A nanobody against methylated-DNA--[protein]-cysteine S-methyltransferase

The target was methylated-DNA--[protein]-cysteine S-methyltransferase, with this sequence: MQITDFERKVYAACSKIRKGRVSTYVEIARAIGNPNASRAVGNALNKNPFRKVPCHRVVCSDGRIGGFAHGPKRKRIILEKEGVGTEKGRIRDFGRAFQPLR

The starting nanobody, numbered sequentially along its chain, was: QVQLVESGGGSVQAGGSLRLSCAASGSTFNPLSMAWFRQAPGKGREGVAVIDVLTGYADAVKGRFTISQDNAKNTLYLQMNSLKPEDTAMYYCAAGIFTYDDSGRFSASDADYWGQGTQVTVSS

Backbone model:
């Protein structure tokens, strides 16, 4: 499987987000040592080839749900099944749902 | 084909230390994550520590065990300090994509490759 070293780090960091929690594109960028690369993180997650990697758990730092390879409706459905509340395109109670990656 | 070979197990008194190694071999071996699992008699395999860009530890070993990698990530280590009798188990090296449940645990079912295991016995 051909993925870049950057993409590999993104997927590994994303895998650390617990079920029932979310993290952010910015937090992944910081965790992998490339703090200015949050847009590139989003691109990598959109292209994720691994079914196990929980890309749906990555949202915007302002609490907006953001994009998803399979569409935002499906992202909301999966998040709600995992116990992460959503409302009007945002994570309900974002501060409580947020998981830092340290 | 990928092979993982553990070494460094043995018997030690409580409070002692051991360092486990896992040599990985095989062409194109490039897993997203590597991990240590352990299995005590009569129990399932439980996650102990996981590494790639970040590290993670089971609560029972935090502060006592350290996972690390060396030289192009072909060798995985587990430094085990302040060992307790309850750490007695067969320890396994694993590679795969490990994800966390709502309790912060990662599962043996996520492993794509396993080593044969190395026994650690801690006497009181």
């Amino acid at each position: 499987m051909q993925i870049t070293d950057f993409e590999r780090k993104v997927y590994a960091a994303c895998s650390k987000i617990r079920k029932g929690r979310v993290s952010t594109y910015v937090e992944i960028a910081r965790a992998i040592g490339n703090p200015n690369a949050s847009r590139a993180v989003g691109n990598a997650l959109n292209k994720n080839p691994f079914r196990k990697v929980p890309c749906h758990r990555v949202v915007c730092s302002d609490g907006r749900i953001g994009g998803f390879a399979h569409g935002p409706k499906r992202k909301r459905i999966i998040l709600e099944k995992e116990g992460v509340g959503t409302e009007k395109g945002r994570i309900r109670d974002f501060g409580r749902a947020f998981q830092p990656l340290r | 084909q990928v092979q993982l070979v553990e070494s460094g197990g043995g018997s030690v008194q409580a409070g002692g230390s051991l360092r486990l190694s896992c040599a990985a071999s095989g062409s194109t071996f490039n897993p997203l994550s590597m991990a240590w699992f352990r299995q005590a008699p009569g129990k399932g395999r439980e996650g102990v520590a996981v590494i790639d860009v970040l590290t993670g530890y089971a609560d029972a070993v935090k502060g006592r065990f350290t996972i690390s990698q060396d030289n192009a990530k072909n060798t995985l280590y587990l430094q085990m300090n302040s060992l307790k009798p309850e750490d007695t188990a067969m320890y396994y090296c694993a590679a795969g994509i490990f994800t966390y449940d709502d309790s912060g645990r990662f599962s043996a079912s996520d492993a794509d490759y396993w080593g044969q295991g190395t026994q650690v016995t801690v006497s009181s």

Every structure and every effect on binding described here was predicted by computation, not measured.

The first variant combined N30E in CDR1 with L54Q in CDR2. The binder's N30 had hydrogen-bonded to the target's R8, while L54 lay against the target's K16, L101 and R102. The pair ranked worse than the starting design, which remained the reference, the best design so far. No reliable pose emerged, and either mutation could have been responsible.

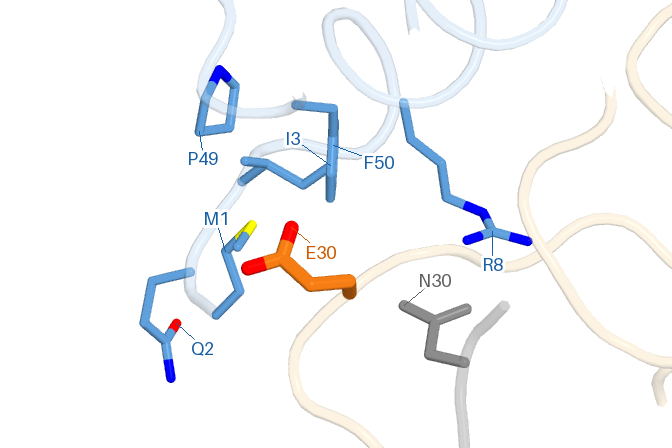
N30E overlaid on the reference pose near the target's R8 and F50, with the old side chain gray, the new one orange and target residues blue. Only one of the repeated predictions is pictured each time, with dashes for its possible hydrogen bonds; the text follows the consensus of the predictions, so the two can differ.

Next came N30Y with P31W, changing two CDR1 neighbours that both hydrogen-bonded to the target's R8. Together they were predicted to weaken binding. The model could not place this variant with confidence. Two large rings may have crowded R8, or removing the proline may have loosened the loop.

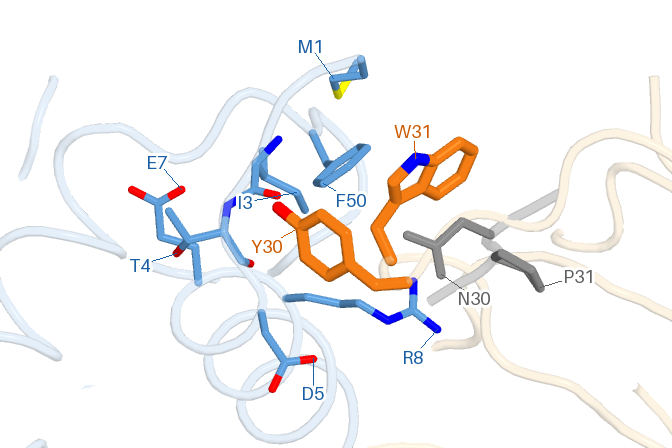
N30Y and P31W overlaid on the reference pose near the target's I3, E7 and R8.

S33T and L54I followed. In CDR1, S33 had no steady contact with the target, whereas L54 touched the target's K16, L101 and R102. Conservative as they looked, the mutations were predicted to be damaging, and the pose was uncertain. Both added a branch close to the backbone, but the contacts offered no explanation.

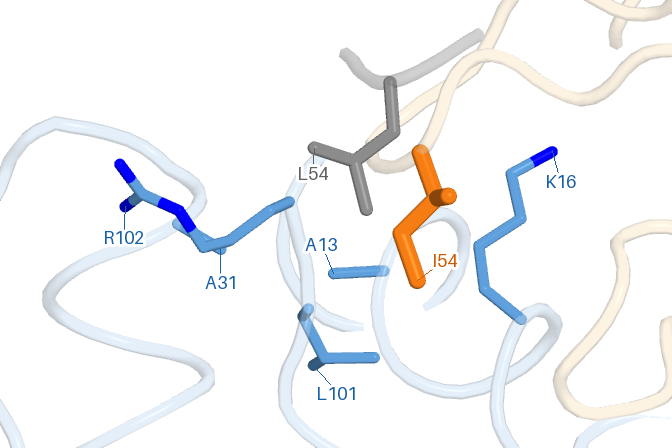
L54I overlaid on the reference pose beside the target's K16, L101 and R102.

Another variant paired D52E in CDR2 with F98Y in CDR3. D52 had rested on the target's A12, and F98 only grazed the target's S15. This combination ranked worse and gave no dependable pose. A longer acid might have fitted poorly against the helix carrying A12, although the new tyrosine hydroxyl could also have mattered.

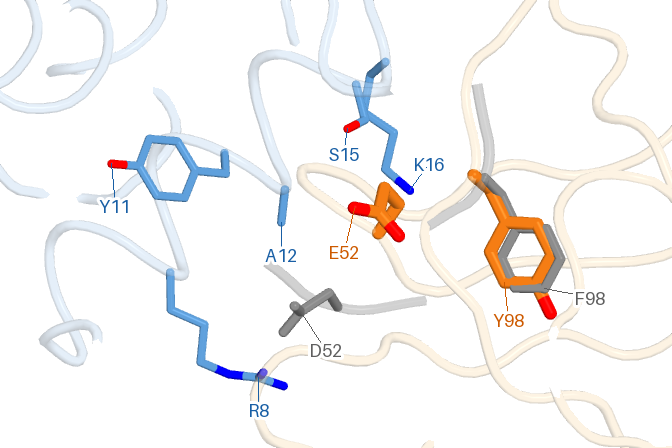
D52E and F98Y overlaid on the reference pose near the target's Y11, A12 and S15.

L54V was then tried alone, shortening the leucine that leaned on the target's K16, L101 and R102. It was predicted to impair binding, and the complex was poorly defined. Valine perhaps gave up some of leucine's nonpolar contact while offering nothing polar to the lysine and arginine.

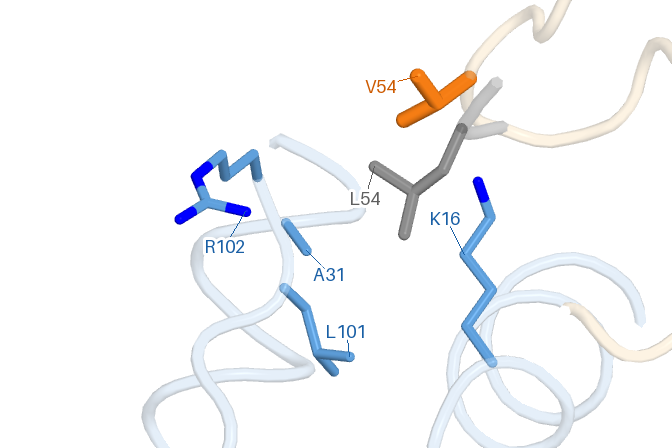
L54V beside the target's K16, L101 and R102.

In CDR1, L32G removed the side chain that nestled against the target's R8 and F50. The prediction was for weaker binding, with no settled pose. Leucine can cover both an aromatic ring and the hydrocarbon stem of an arginine, so glycine probably left a gap, and it may also have made the loop more flexible.

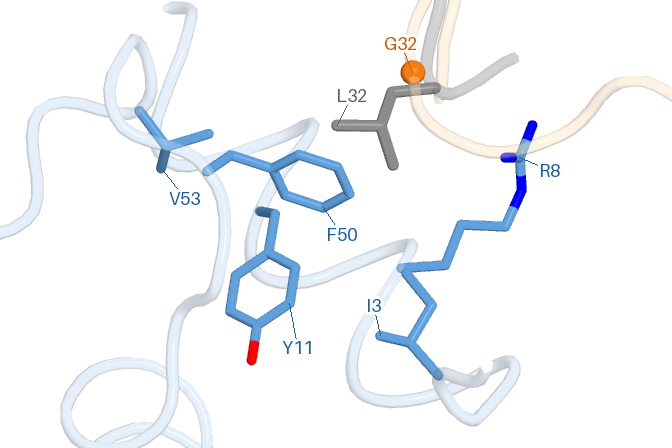
L32G overlaid on the reference pose near the target's R8, Y11 and F50.

S33E came with D101M in CDR3. S33 had no regular partner on the target, and D101 just brushed the target's R18 and K19. The variant ranked worse and could not be positioned reliably. Losing an acid near two basic residues was one plausible cause, and placing a charge at position 33 was another.

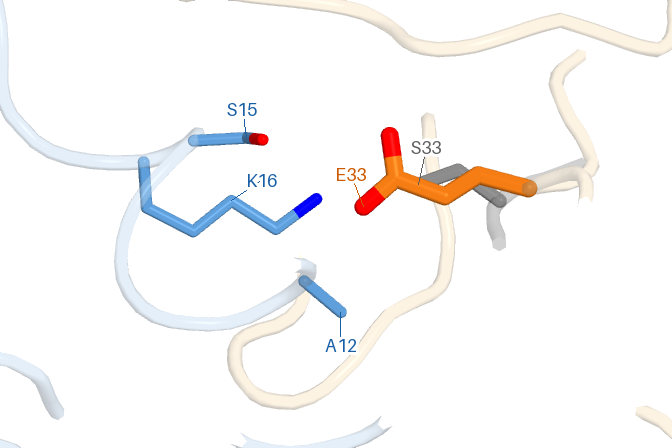
S33E overlaid on the reference pose near the target's A12, S15 and K16.

Two CDR3 mutations, F98M and S103D, were tested together. F98 had made only slight contact with the target's S15, and S103 with the target's R18. They were predicted to be damaging, leaving the binding mode unresolved. An aspartate near an arginine might have seemed attractive, and these sparse contacts did not explain the result.

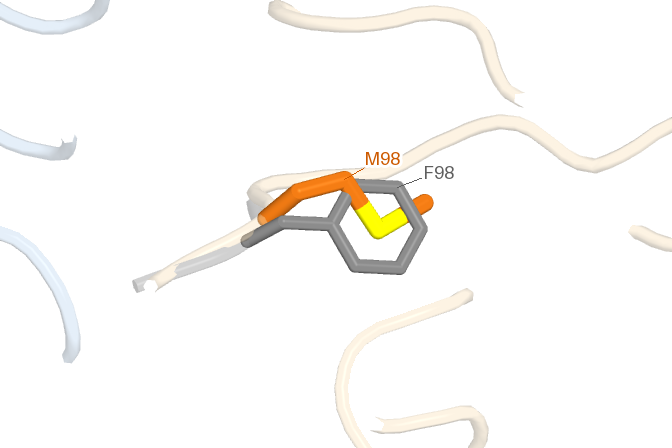
F98M, with no target residue close enough to be drawn.

N30E returned, this time with T99Y in CDR3. N30 had hydrogen-bonded to the target's R8, while T99 skimmed the target's S15, K52 and P54. Binding was predicted to weaken, and no trustworthy pose was found. Both variants carrying E30 had now lost ground, hinting that a charge opposite to R8 was not enough, though the mutation was never isolated.

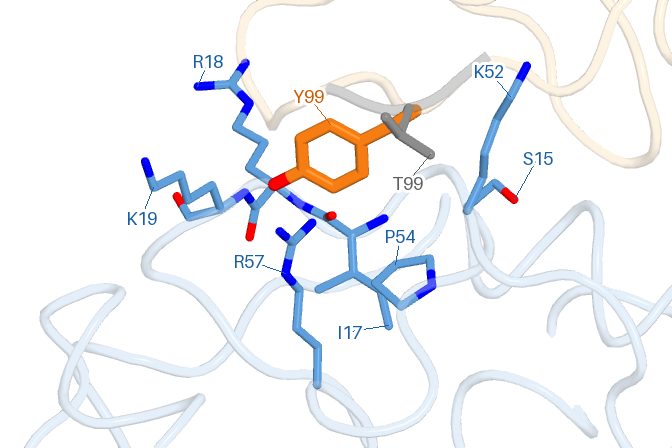
T99Y overlaid on the reference pose near the target's S15, R18, K52 and P54.

D52N exchanged the CDR2 aspartate resting on the target's A12 for an amide of nearly the same shape. This was predicted to improve binding, and the variant became the reference. N52 kept the contact and added a hydrogen bond to the backbone of A12. Nearby, the binder's V53 shifted its contact from the target's A13 to K9. The likely reason for the gain was that asparagine can donate a hydrogen bond to a backbone carbonyl, which a charged aspartate cannot.

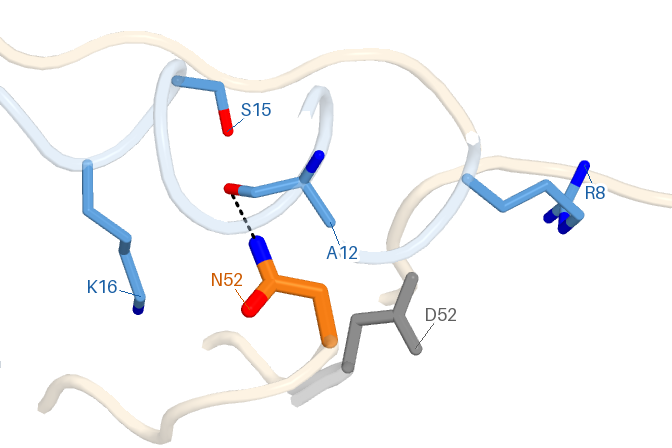
D52N beside the target's A12, S15 and K16.

With N52 in place, T99I and G104S were introduced in CDR3. T99 had lightly touched the target's S15, K52 and P54, and G104 the target's R18. The variant ranked far worse, and its pose was in doubt. Isoleucine may have been too bulky or too nonpolar, or the loop may have needed the backbone freedom of glycine.

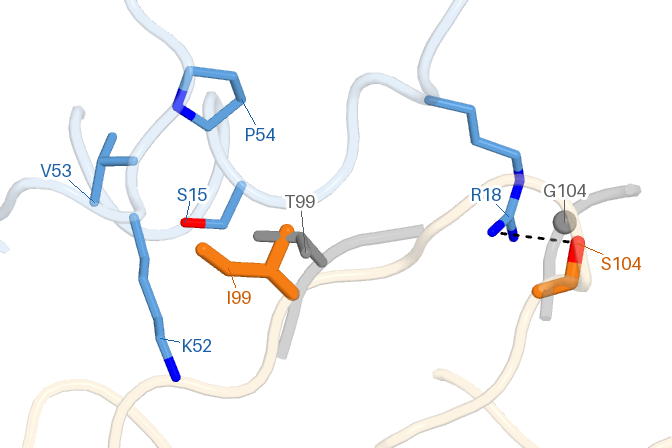
T99I and G104S near the target's S15, R18, K52 and P54.

I97R and Y100K also altered CDR3. I97 had sat against the target's F50 and K52. Y100 lay along the target's K16 and R18, hydrogen-bonding to K16 and, backbone to backbone, to K19. The pair was predicted to impair binding severely, and no convincing complex formed in the model. Adding two positive charges opposite so many basic residues probably caused repulsion, besides sacrificing nonpolar contact.

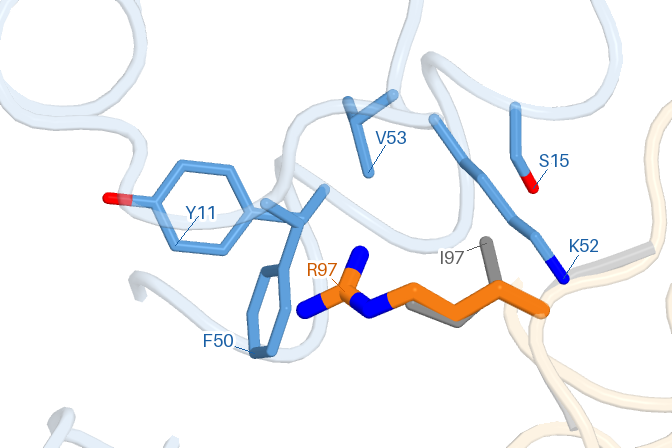
I97R overlaid on the reference pose near the target's F50, K52 and V53.

The next variant joined L54T in CDR2 with T99S in CDR3. L54 had leaned on the target's K16, L101 and R102, while T99 only grazed the target's S15, K52 and P54. Binding was predicted to strengthen greatly, and both mutations were carried into the new reference. T54 hydrogen-bonded to K16 and still touched R102, and S99 settled against the target's K16 and R18.

Other contacts moved as well. The binder's Y100 gave up its earlier hydrogen bonds to the target's K16 and K19 and its contact with R18, and paired backbone to backbone with K16. The binder's V53 regained the target's A13, and I97 reached the target's V53. Threonine resembles the valine tried earlier but carries a hydroxyl, which may have suited K16, while the smaller serine may have let CDR3 reseat. Neither mutation was tested alone, so the credit belonged to the pair.

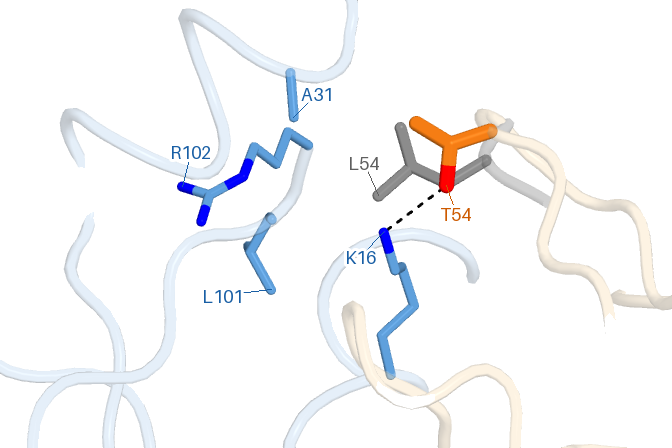
L54T beside the target's K16, L101 and R102.

Y100E then replaced the tyrosine that lay against the target's K16 and made backbone-mediated hydrogen bonds with K16 and the target's Q99. This variant ranked far worse and had no reliable pose. Glutamate could in principle have kept the backbone bonds and attracted the lysine, so the ring's broad contact surface was probably what mattered.

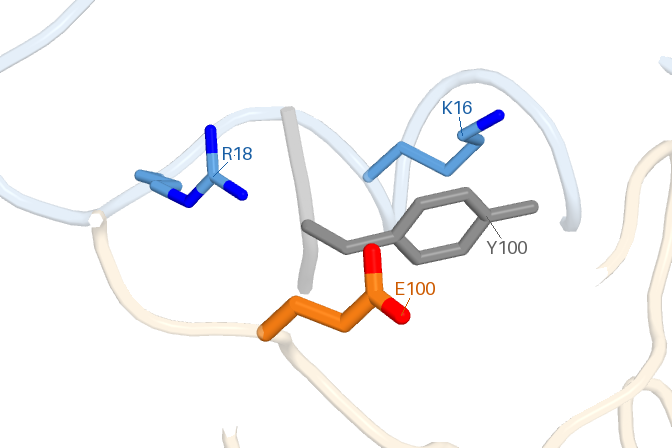
Y100E beside the target's K16 and R18.

Further along CDR3, D110Y changed a residue linked to the target's K52 by a hydrogen bond involving the backbone. It was predicted to be highly damaging, and the model could not settle on a placement. A small acid may have suited the nearby lysine, or held the loop in a shape that tyrosine disturbed.

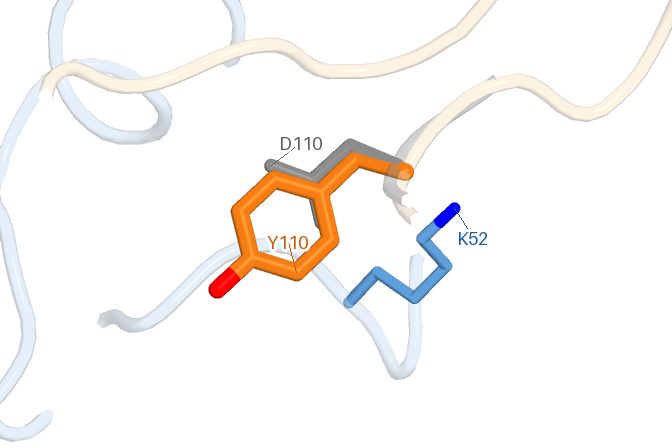
D110Y overlaid on the reference pose near the target's K52.

T54L restored the original leucine, and Y100R accompanied it. T54 had hydrogen-bonded to the target's K16 and touched R102, while Y100 engaged the target's K16 and Q99. A large loss of binding was predicted, with an uncertain pose. The variant removed a hydroxyl and an aromatic ring from around K16 and brought in a like charge, any of which could have contributed.

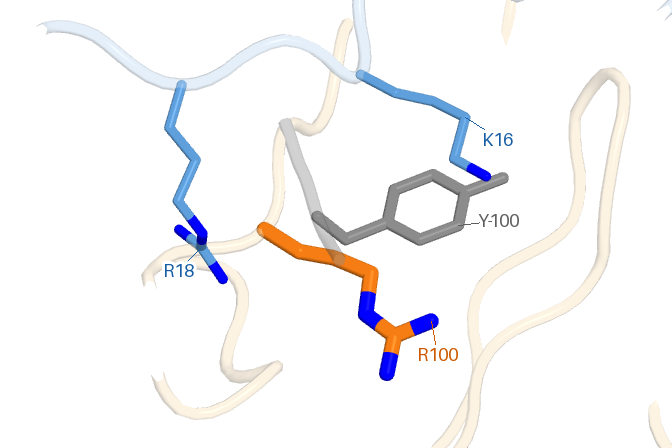
Y100R overlaid on the reference pose near the target's K16 and R18.

N52K put lysine in place of the asparagine that touched the target's A12 and hydrogen-bonded to its backbone. The result ranked far worse, without a well-defined complex. Lysine can also donate hydrogen bonds, but it was probably too long for this spot, and its charge may have been unwelcome near the target's R8 and K16.

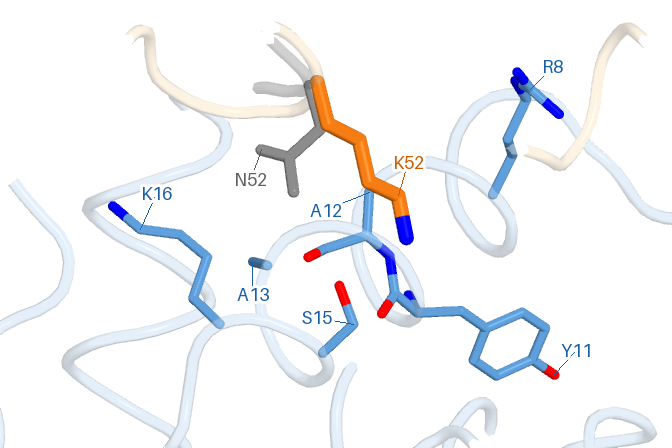
N52K overlaid on the reference pose near the target's R8, A12 and K16.

L32F enlarged the CDR1 leucine, which by now touched the target's Y11 as well as R8 and F50. It was predicted to weaken binding sharply, and no pose could be trusted. Taken with the glycine variant, this suggested a site with a preferred size, which leucine filled and a rigid ring overcrowded.

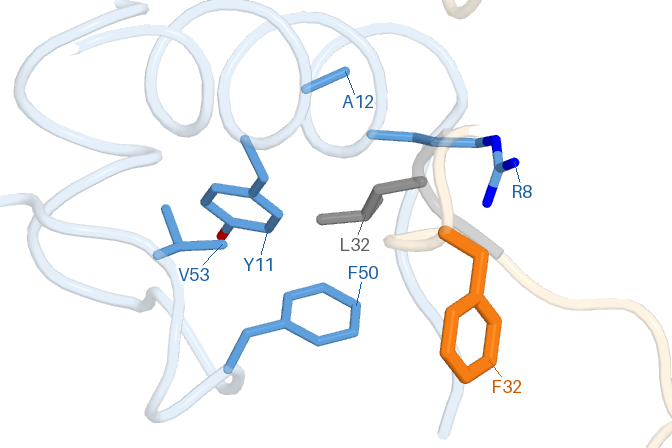
L32F overlaid on the reference pose near the target's R8, Y11 and F50.

N52D brought back the original aspartate where asparagine hydrogen-bonded to the backbone of the target's A12. The reversion ranked far worse and left the pose unresolved. Since the shape hardly changed, the likely cause was trading a neutral hydrogen-bond donor for a negative charge. Asparagine thus still mattered with T54 and S99 present.

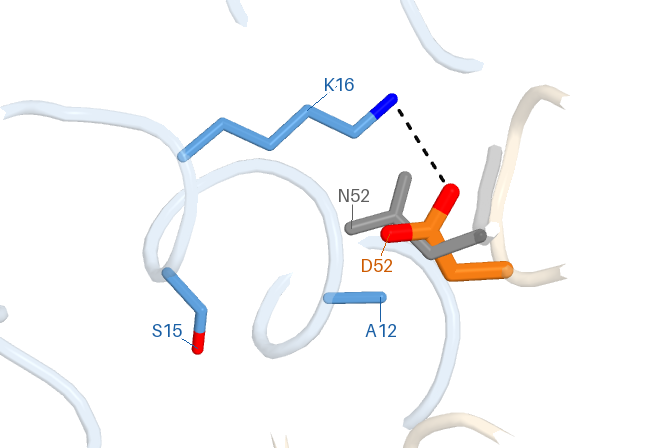
N52D beside the target's A12, S15 and K16.

The best design overall carried D52N, L54T and T99S. It ranked far better than the start and had a confidently predicted interface. Its sequence was: QVQLVESGGGSVQAGGSLRLSCAASGSTFNPLSMAWFRQAPGKGREGVAVINVTTGYADAVKGRFTISQDNAKNTLYLQMNSLKPEDTAMYYCAAGIFSYDDSGRFSASDADYWGQGTQVTVSS

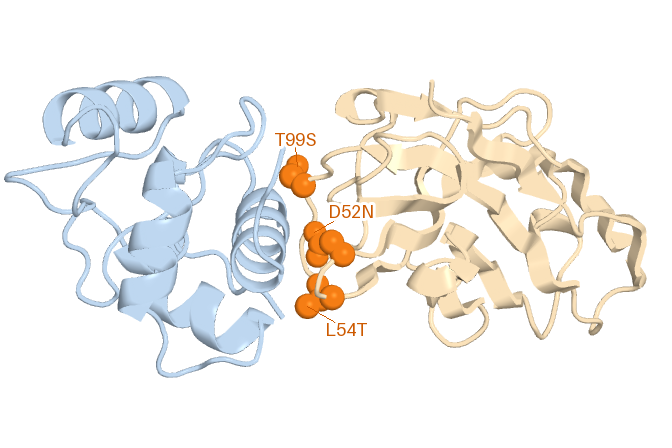
The whole final complex, with the target pale blue, the binder pale orange and the side chains that differ from the start as orange spheres.

So what did this target want from a binder? Along its first helix, the predictions favored close fit and neutral hydrogen bonding. The binder's N30 and P31 held the target's R8, and a medium-sized nonpolar residue, L32, fitted against R8, Y11 and F50. The clearest preference was for a short neutral donor, N52, at the backbone of the target's A12. Around the target's K16, the predictions favored the small hydroxyl residues T54 and S99 as a pair, together with the aromatic Y100. The nonpolar I97 covered the target's F50, K52 and V53.

Acids found their partners in the target's basic loops. In the final model, the binder's D101, D102 and D112 formed salt bridges with the target's R18, R102 and K52, respectively, although none was tested alone. The binder's S103 and R105 hydrogen-bonded to R18, and D110 to K52.

The predictions argued against glycine or phenylalanine at binder position 32, a charge at 52, valine at 54, and giving up Y100 or D110. Less certainly, since these came only in pairs, they disfavored larger residues at 30, 31 and 99 and added positive charge in CDR3. Basic as this surface was, simply adding acids never helped, and the predicted gains came with small, neutral, polar side chains.